The starting design is an 80-residue minibinder modelled against the Leishmania dynein light chain roadblock, where it pairs with the edge of a target sheet and covers the neighbouring helix. All structures and binding outcomes here are computed predictions, unsupported by any affinity measurement.

Target sequence: MSEIAEMFQRISQRPNVTGIIVVDNEGTPIRSTIEDTTVQNQYAHLITSLAAKARHCVRDLDPTNDLCFLRIRSKKNEIMVAPDKDFILIVIQNIVE

Starting design: DLLDDPDAVLFYVEVETSNPDPKYRELFIIDSDGDIHPFLFELDGVPAEIYELLYHFAGSPNEDIRETAKSVLEEIKENQ

Target residues are always labelled as such; all others belong to the binder. On the first strand, Y12, E14 and E16 form backbone hydrogen bonds along target C68 to R73, while S18 and N19 hold the adjoining target loop. The second and third strands face the target helix, and E63 and E75, on the binder's second helix, form salt bridges. Each round edits the baseline, the best design so far.

## Round 1

What does Y12H/F28L do to the starting design?

It is predicted to bind far more weakly. In the baseline, Y12 bonds through its backbone to target R73, and F28 on the second strand rests against target L50. The variant cannot be placed reliably. Smaller side chains may leave gaps, but the two effects cannot be separated.

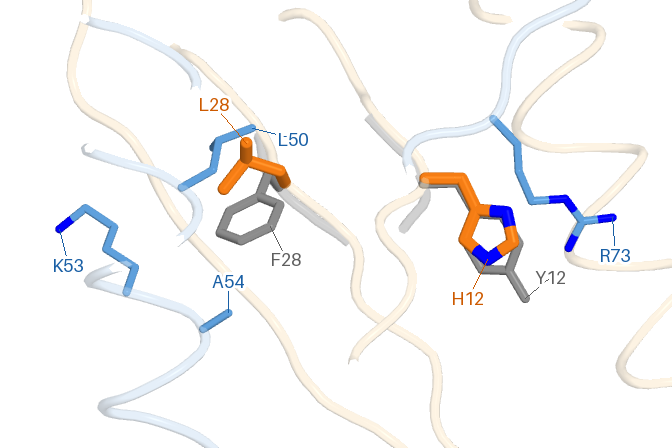
Y12H/F28L is overlaid on the earlier pose near target L50, K53, A54 and R73, with old side chains gray, new ones orange and target residues blue. The close-ups each come from a single predicted structure, whose polar contacts are dashed; only those that persist from model to model count as bonds in the text.

## Round 2

How does Y12V/S18G compare with the baseline?

This pair is also predicted to bind far more weakly, and its position is uncertain. S18 hydrogen-bonds to target N65 and D66. Glycine removes the hydroxyl and may loosen the loop, although losing the Y12 ring could matter too.

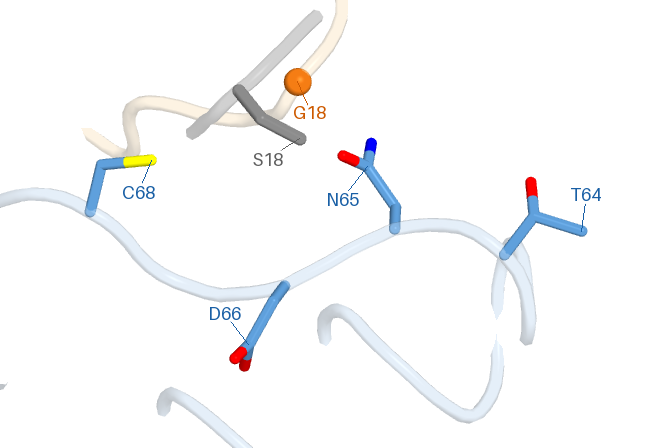
S18G is shown beside target T64, N65, D66 and C68.

## Round 3

What follows from S18T/S71L?

The variant is predicted to bind more tightly and becomes the baseline. T18 keeps serine's hydrogen bonds, and with its extra methyl group it also nestles against target D66 and C68. On the second helix, L71 grazes target R73, where serine had no lasting contact. Added loop packing is a plausible explanation, though neither edit is tested alone.

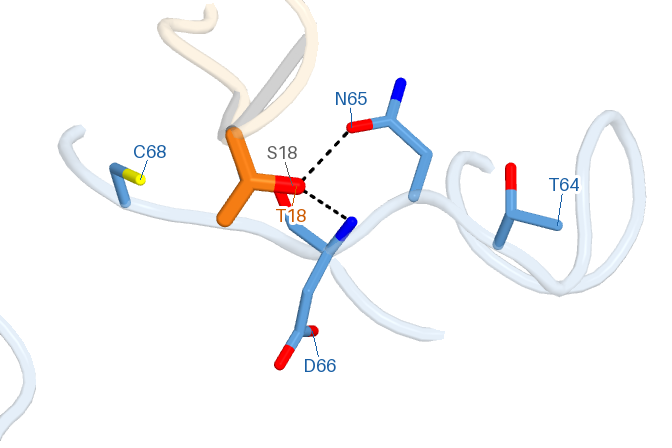
S18T appears with target T64, N65, D66 and C68.

## Round 4

How does the design fare with E14Q/R25G?

It is predicted to bind more weakly, so the baseline stands. Q14 keeps its backbone pairing and packing but trades salt bridges with target R71 and R73 for a hydrogen bond to target R71. G25 removes a positive charge near target R73, which should be welcome, but glycine may destabilize the second strand.

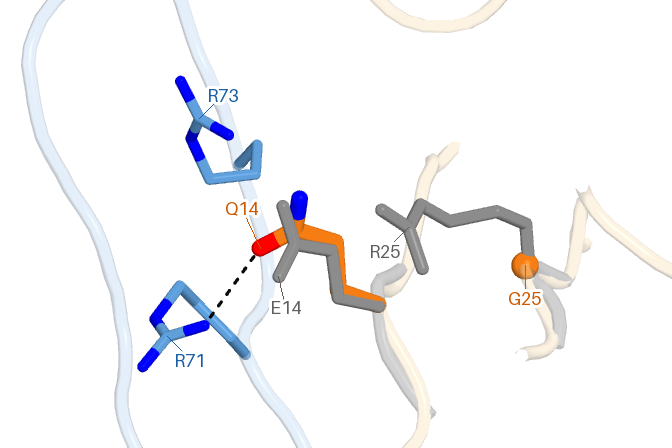
E14Q/R25G is drawn with target R71 and R73.

## Round 5

What is the effect of I30L/P38I?

Predicted binding is far weaker, with no dependable arrangement of the complex. I30 only brushes target L46, whereas P38 on the third strand sits against target K53 and C57. Proline's compact ring may suit that spot better than isoleucine, though I30L could contribute.

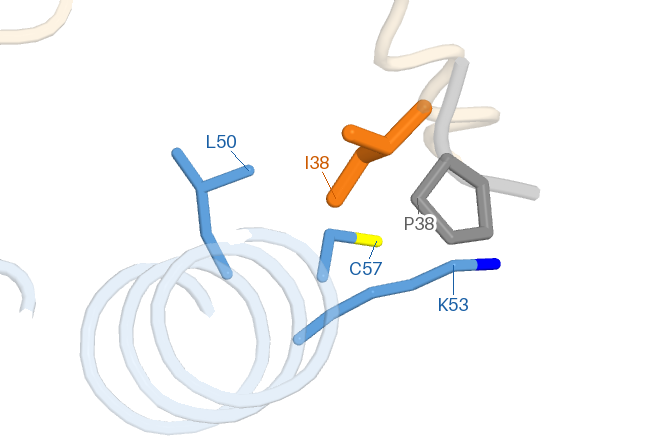
P38I is shown near target L50, K53 and C57.

## Round 6

Where does V13W/P38T leave the design?

The pair is predicted to bind far more weakly, and its contacts cannot be trusted. V13 lies against target L70 and I72, a hydrophobic site that tryptophan may overfill. The loss of P38 is another possible cause.

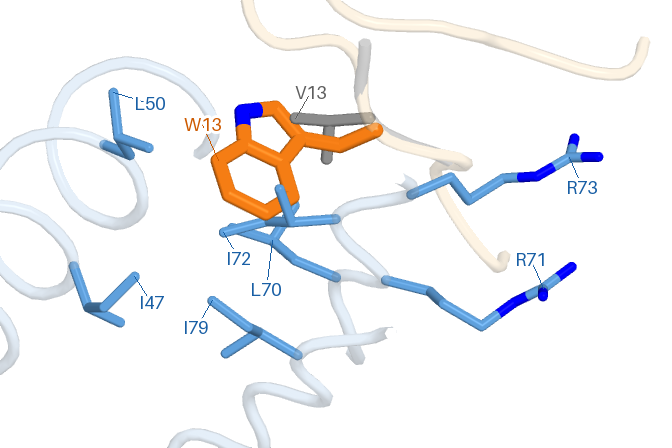
V13W is overlaid on the earlier pose among target residues including L50, L70 and I72.

## Round 7

What happens with F28I/P38L?

Binding is predicted to weaken greatly, leaving no reliable placement. In the baseline, F28 meets target L50 and K53, and P38 meets target K53 and C57. Both replacements are hydrophobic, which suggests that shape matters here as well as oiliness.

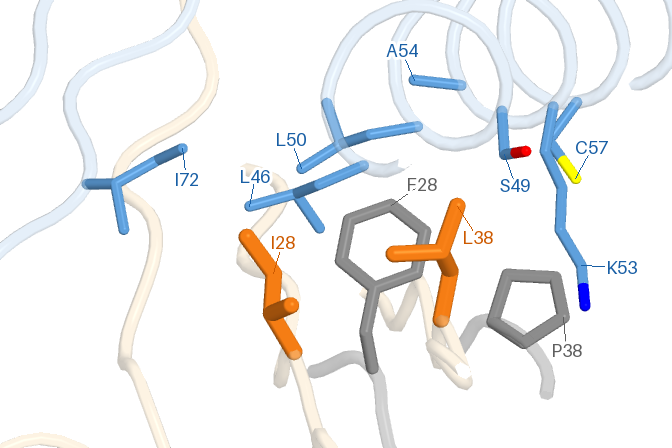
F28I/P38L appears beside target residues including L50, K53 and C57.

## Round 8

How does I36V/P38A turn out?

It is predicted to bind far more weakly. On the third strand, V36 still reaches target K53 but loses target L50, and A38 only skims proline's former partners. Elsewhere, Y12 packing and the E75 salt bridge, both with target R73, disappear. The shorter side chains seem to cover the helix poorly.

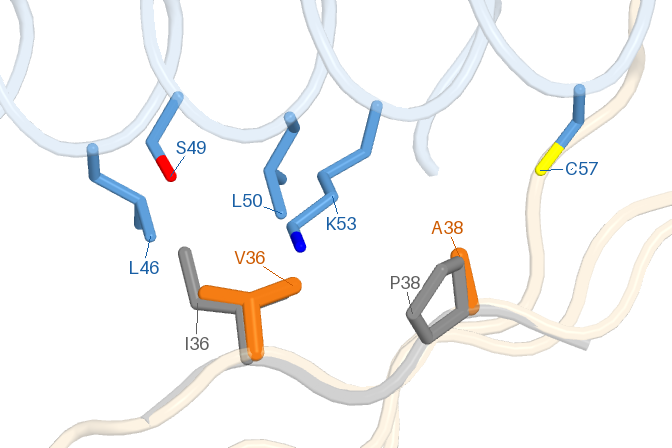
I36V/P38A is drawn with target L46, S49, L50, K53 and C57.

## Round 9

What comes of V15I/E16D?

The prediction is much weaker binding, with an unresolved interface. V15 touches target L70, while E16 pairs with the backbone of target C68 and F69 and leans on the latter. Aspartate is shorter and favors strands less, so it may disturb this pairing; isoleucine might also crowd its site.

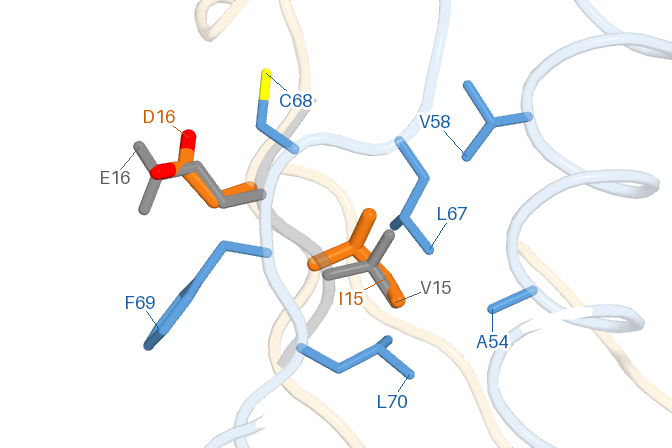
V15I/E16D is shown near target residues including C68, F69 and L70.

## Round 10

How does E16D/F28L perform?

This variant is predicted to bind far more weakly and finds no convincing position. It alters both the strand beside target F69 and the ring covering target L50 and K53. Each edit has now appeared in two large losses, making both suspect without isolating either.

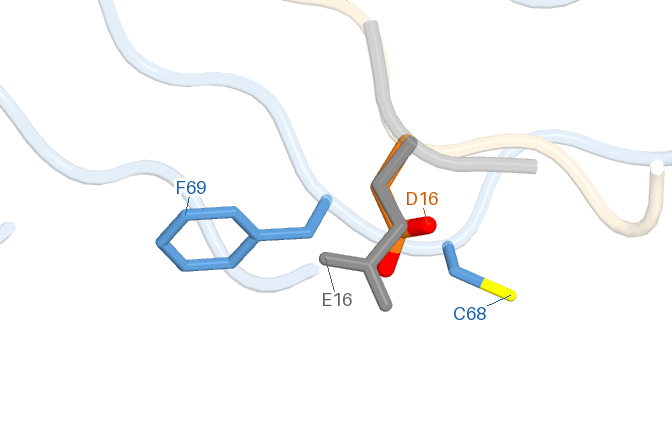
E16D is overlaid on the earlier pose beside target C68 and F69.

## Round 11

What does E16L/E63K bring?

Far weaker binding is predicted, and the new contacts are unclear. E63 forms a salt bridge with target K75, so lysine could turn attraction into repulsion. Leucine might seem a good neighbour for target F69, but its own effect cannot be read here.

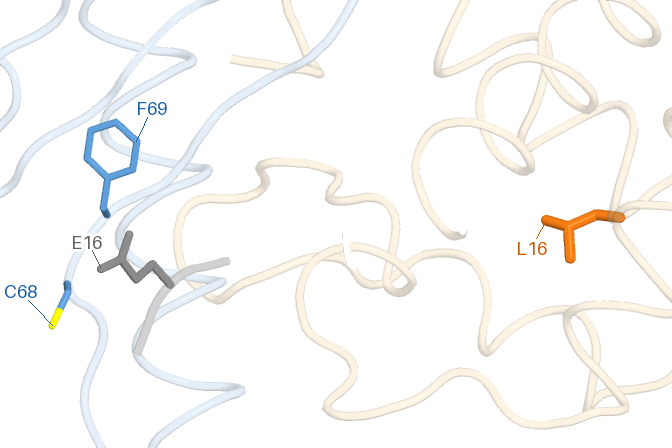
E16L is overlaid on the earlier pose near target C68 and F69.

## Round 12

How does the baseline respond to I36M/L40T?

The result is predicted to bind far more weakly, without a trustworthy fit. I36 contacts target L50 and K53, and L40 contacts target C57 and V58. Flexible methionine and smaller, polar threonine may match this largely hydrophobic helix face less well.

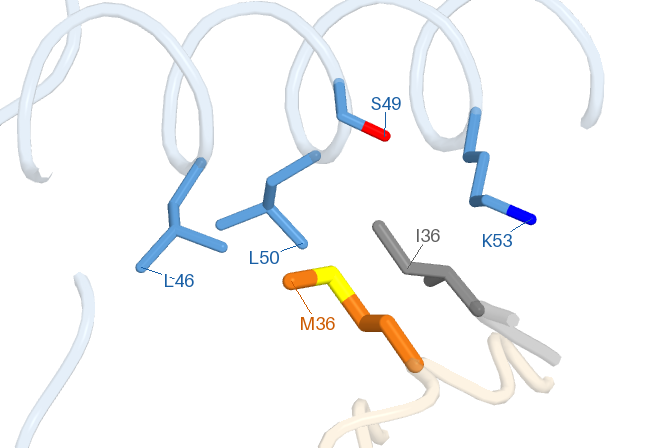
I36M appears with target L46, S49, L50 and K53.

## Round 13

What is the outcome of E14T/E26V?

Predicted binding is about the same, and the baseline stays. T14 keeps the backbone bond to target R71 and contact with target R73 but forms neither salt bridge. V26, on the second strand, loses glutamate's contact with target A54. Nearby packing shifts, with V15 moving from target L70 to target L67. The salt bridges therefore look dispensable, at least in this combination.

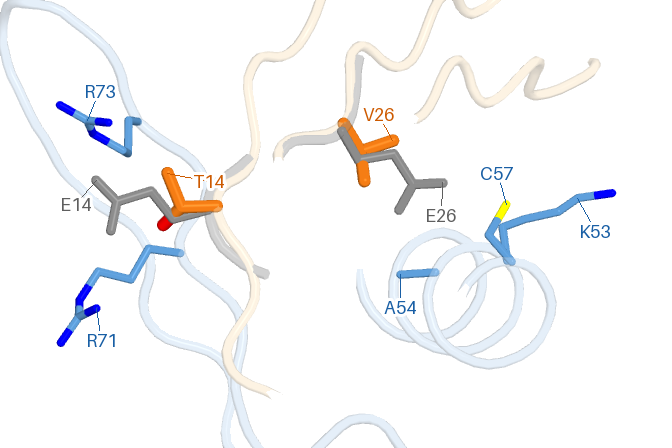
E14T/E26V is drawn with target K53, A54, C57, R71 and R73.

## Round 14

How does E16N/E63Q compare?

It is predicted to bind far more weakly. N16 retains the backbone pairing and contact with target F69, but Q63 loses the salt bridge to target K75, and E14 loses its bridge to target R73. Reduced charge attraction may contribute, as may asparagine's low preference for strands.

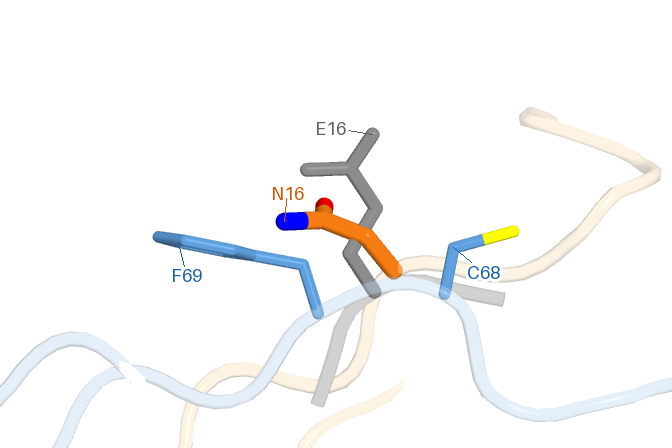
E16N is shown beside target C68 and F69.

## Round 15

What happens with V13A/E75D?

This design is predicted to bind more tightly and becomes the baseline. A13 still touches target L70 and I72, and D75 keeps the salt bridge to target R73. F11 gains contact with target L50, I36 with target S49 and L71 with target S74, while Y12 stops resting against target R73. Shorter side chains may let the surfaces settle closer, though neither edit can take sole credit.

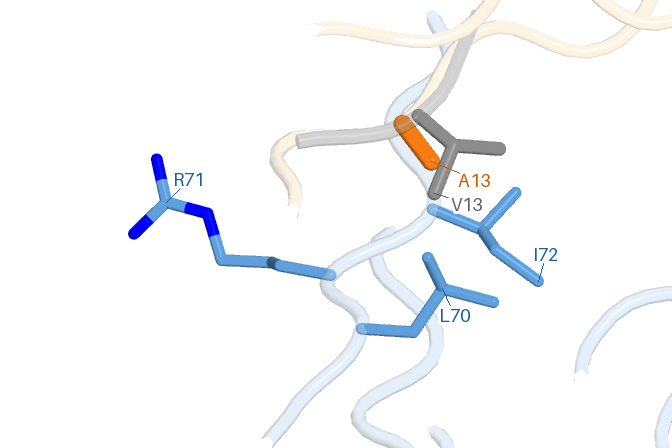
V13A appears with target L70, R71 and I72.

## Round 16

What does A8P/E14Q do?

Predicted binding is essentially unchanged, so neither edit is kept. Loop position 8 makes no persistent target contact before or after. Q14 again swaps its salt bridges for a hydrogen bond to target R71, and here also loses packing with target R73. This tolerance points toward R25G as the cause in round 4, although the baselines differ.

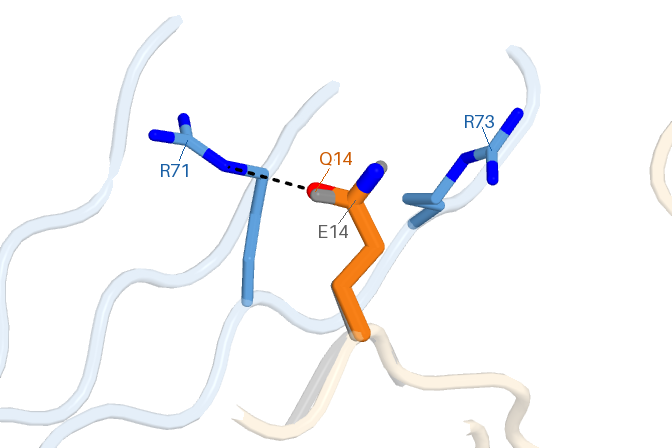
E14Q is drawn with target R71 and R73.

## What this target wants

The best design comes from round 15. It carries V13A/S18T/S71L/E75D and is predicted to bind far more tightly than the start, with a confidently modelled interface.

Final design: DLLDDPDAVLFYAEVETTNPDPKYRELFIIDSDGDIHPFLFELDGVPAEIYELLYHFAGSPNEDIRETAKLVLEDIKENQ

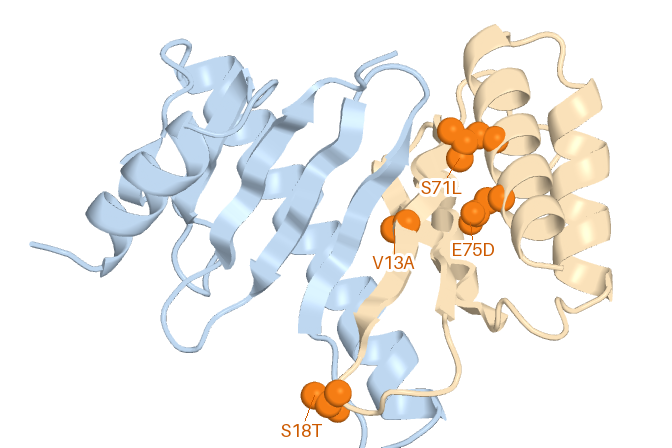
The final complex shows the target in pale blue and the binder in pale orange, with side chains that differ from the start as orange spheres.

The predictions favor a strand that pairs with the target sheet through positions 12, 14 and 16, with a small side chain at 13 and glutamate retained at 16. Position 14 tolerates glutamine or threonine in the pairs tried. At the target loop, they favor T18 and N19, which combine hydrogen bonding with packing.

Against the target helix, the preferred surface is hydrophobic and closely shaped: F11, F28, I36, P38 and L40. On the binder's second helix, L71 adds packing, and acidic residues at 63 and 75 complement target K75 and R73.

The predictions argue against bulk at 13, glycine at 18 or 25, removing the negative charge at 63, and replacing Y12, E16, F28, I36, P38 or L40. Because every edit comes paired with another, each of these cautions is an inference.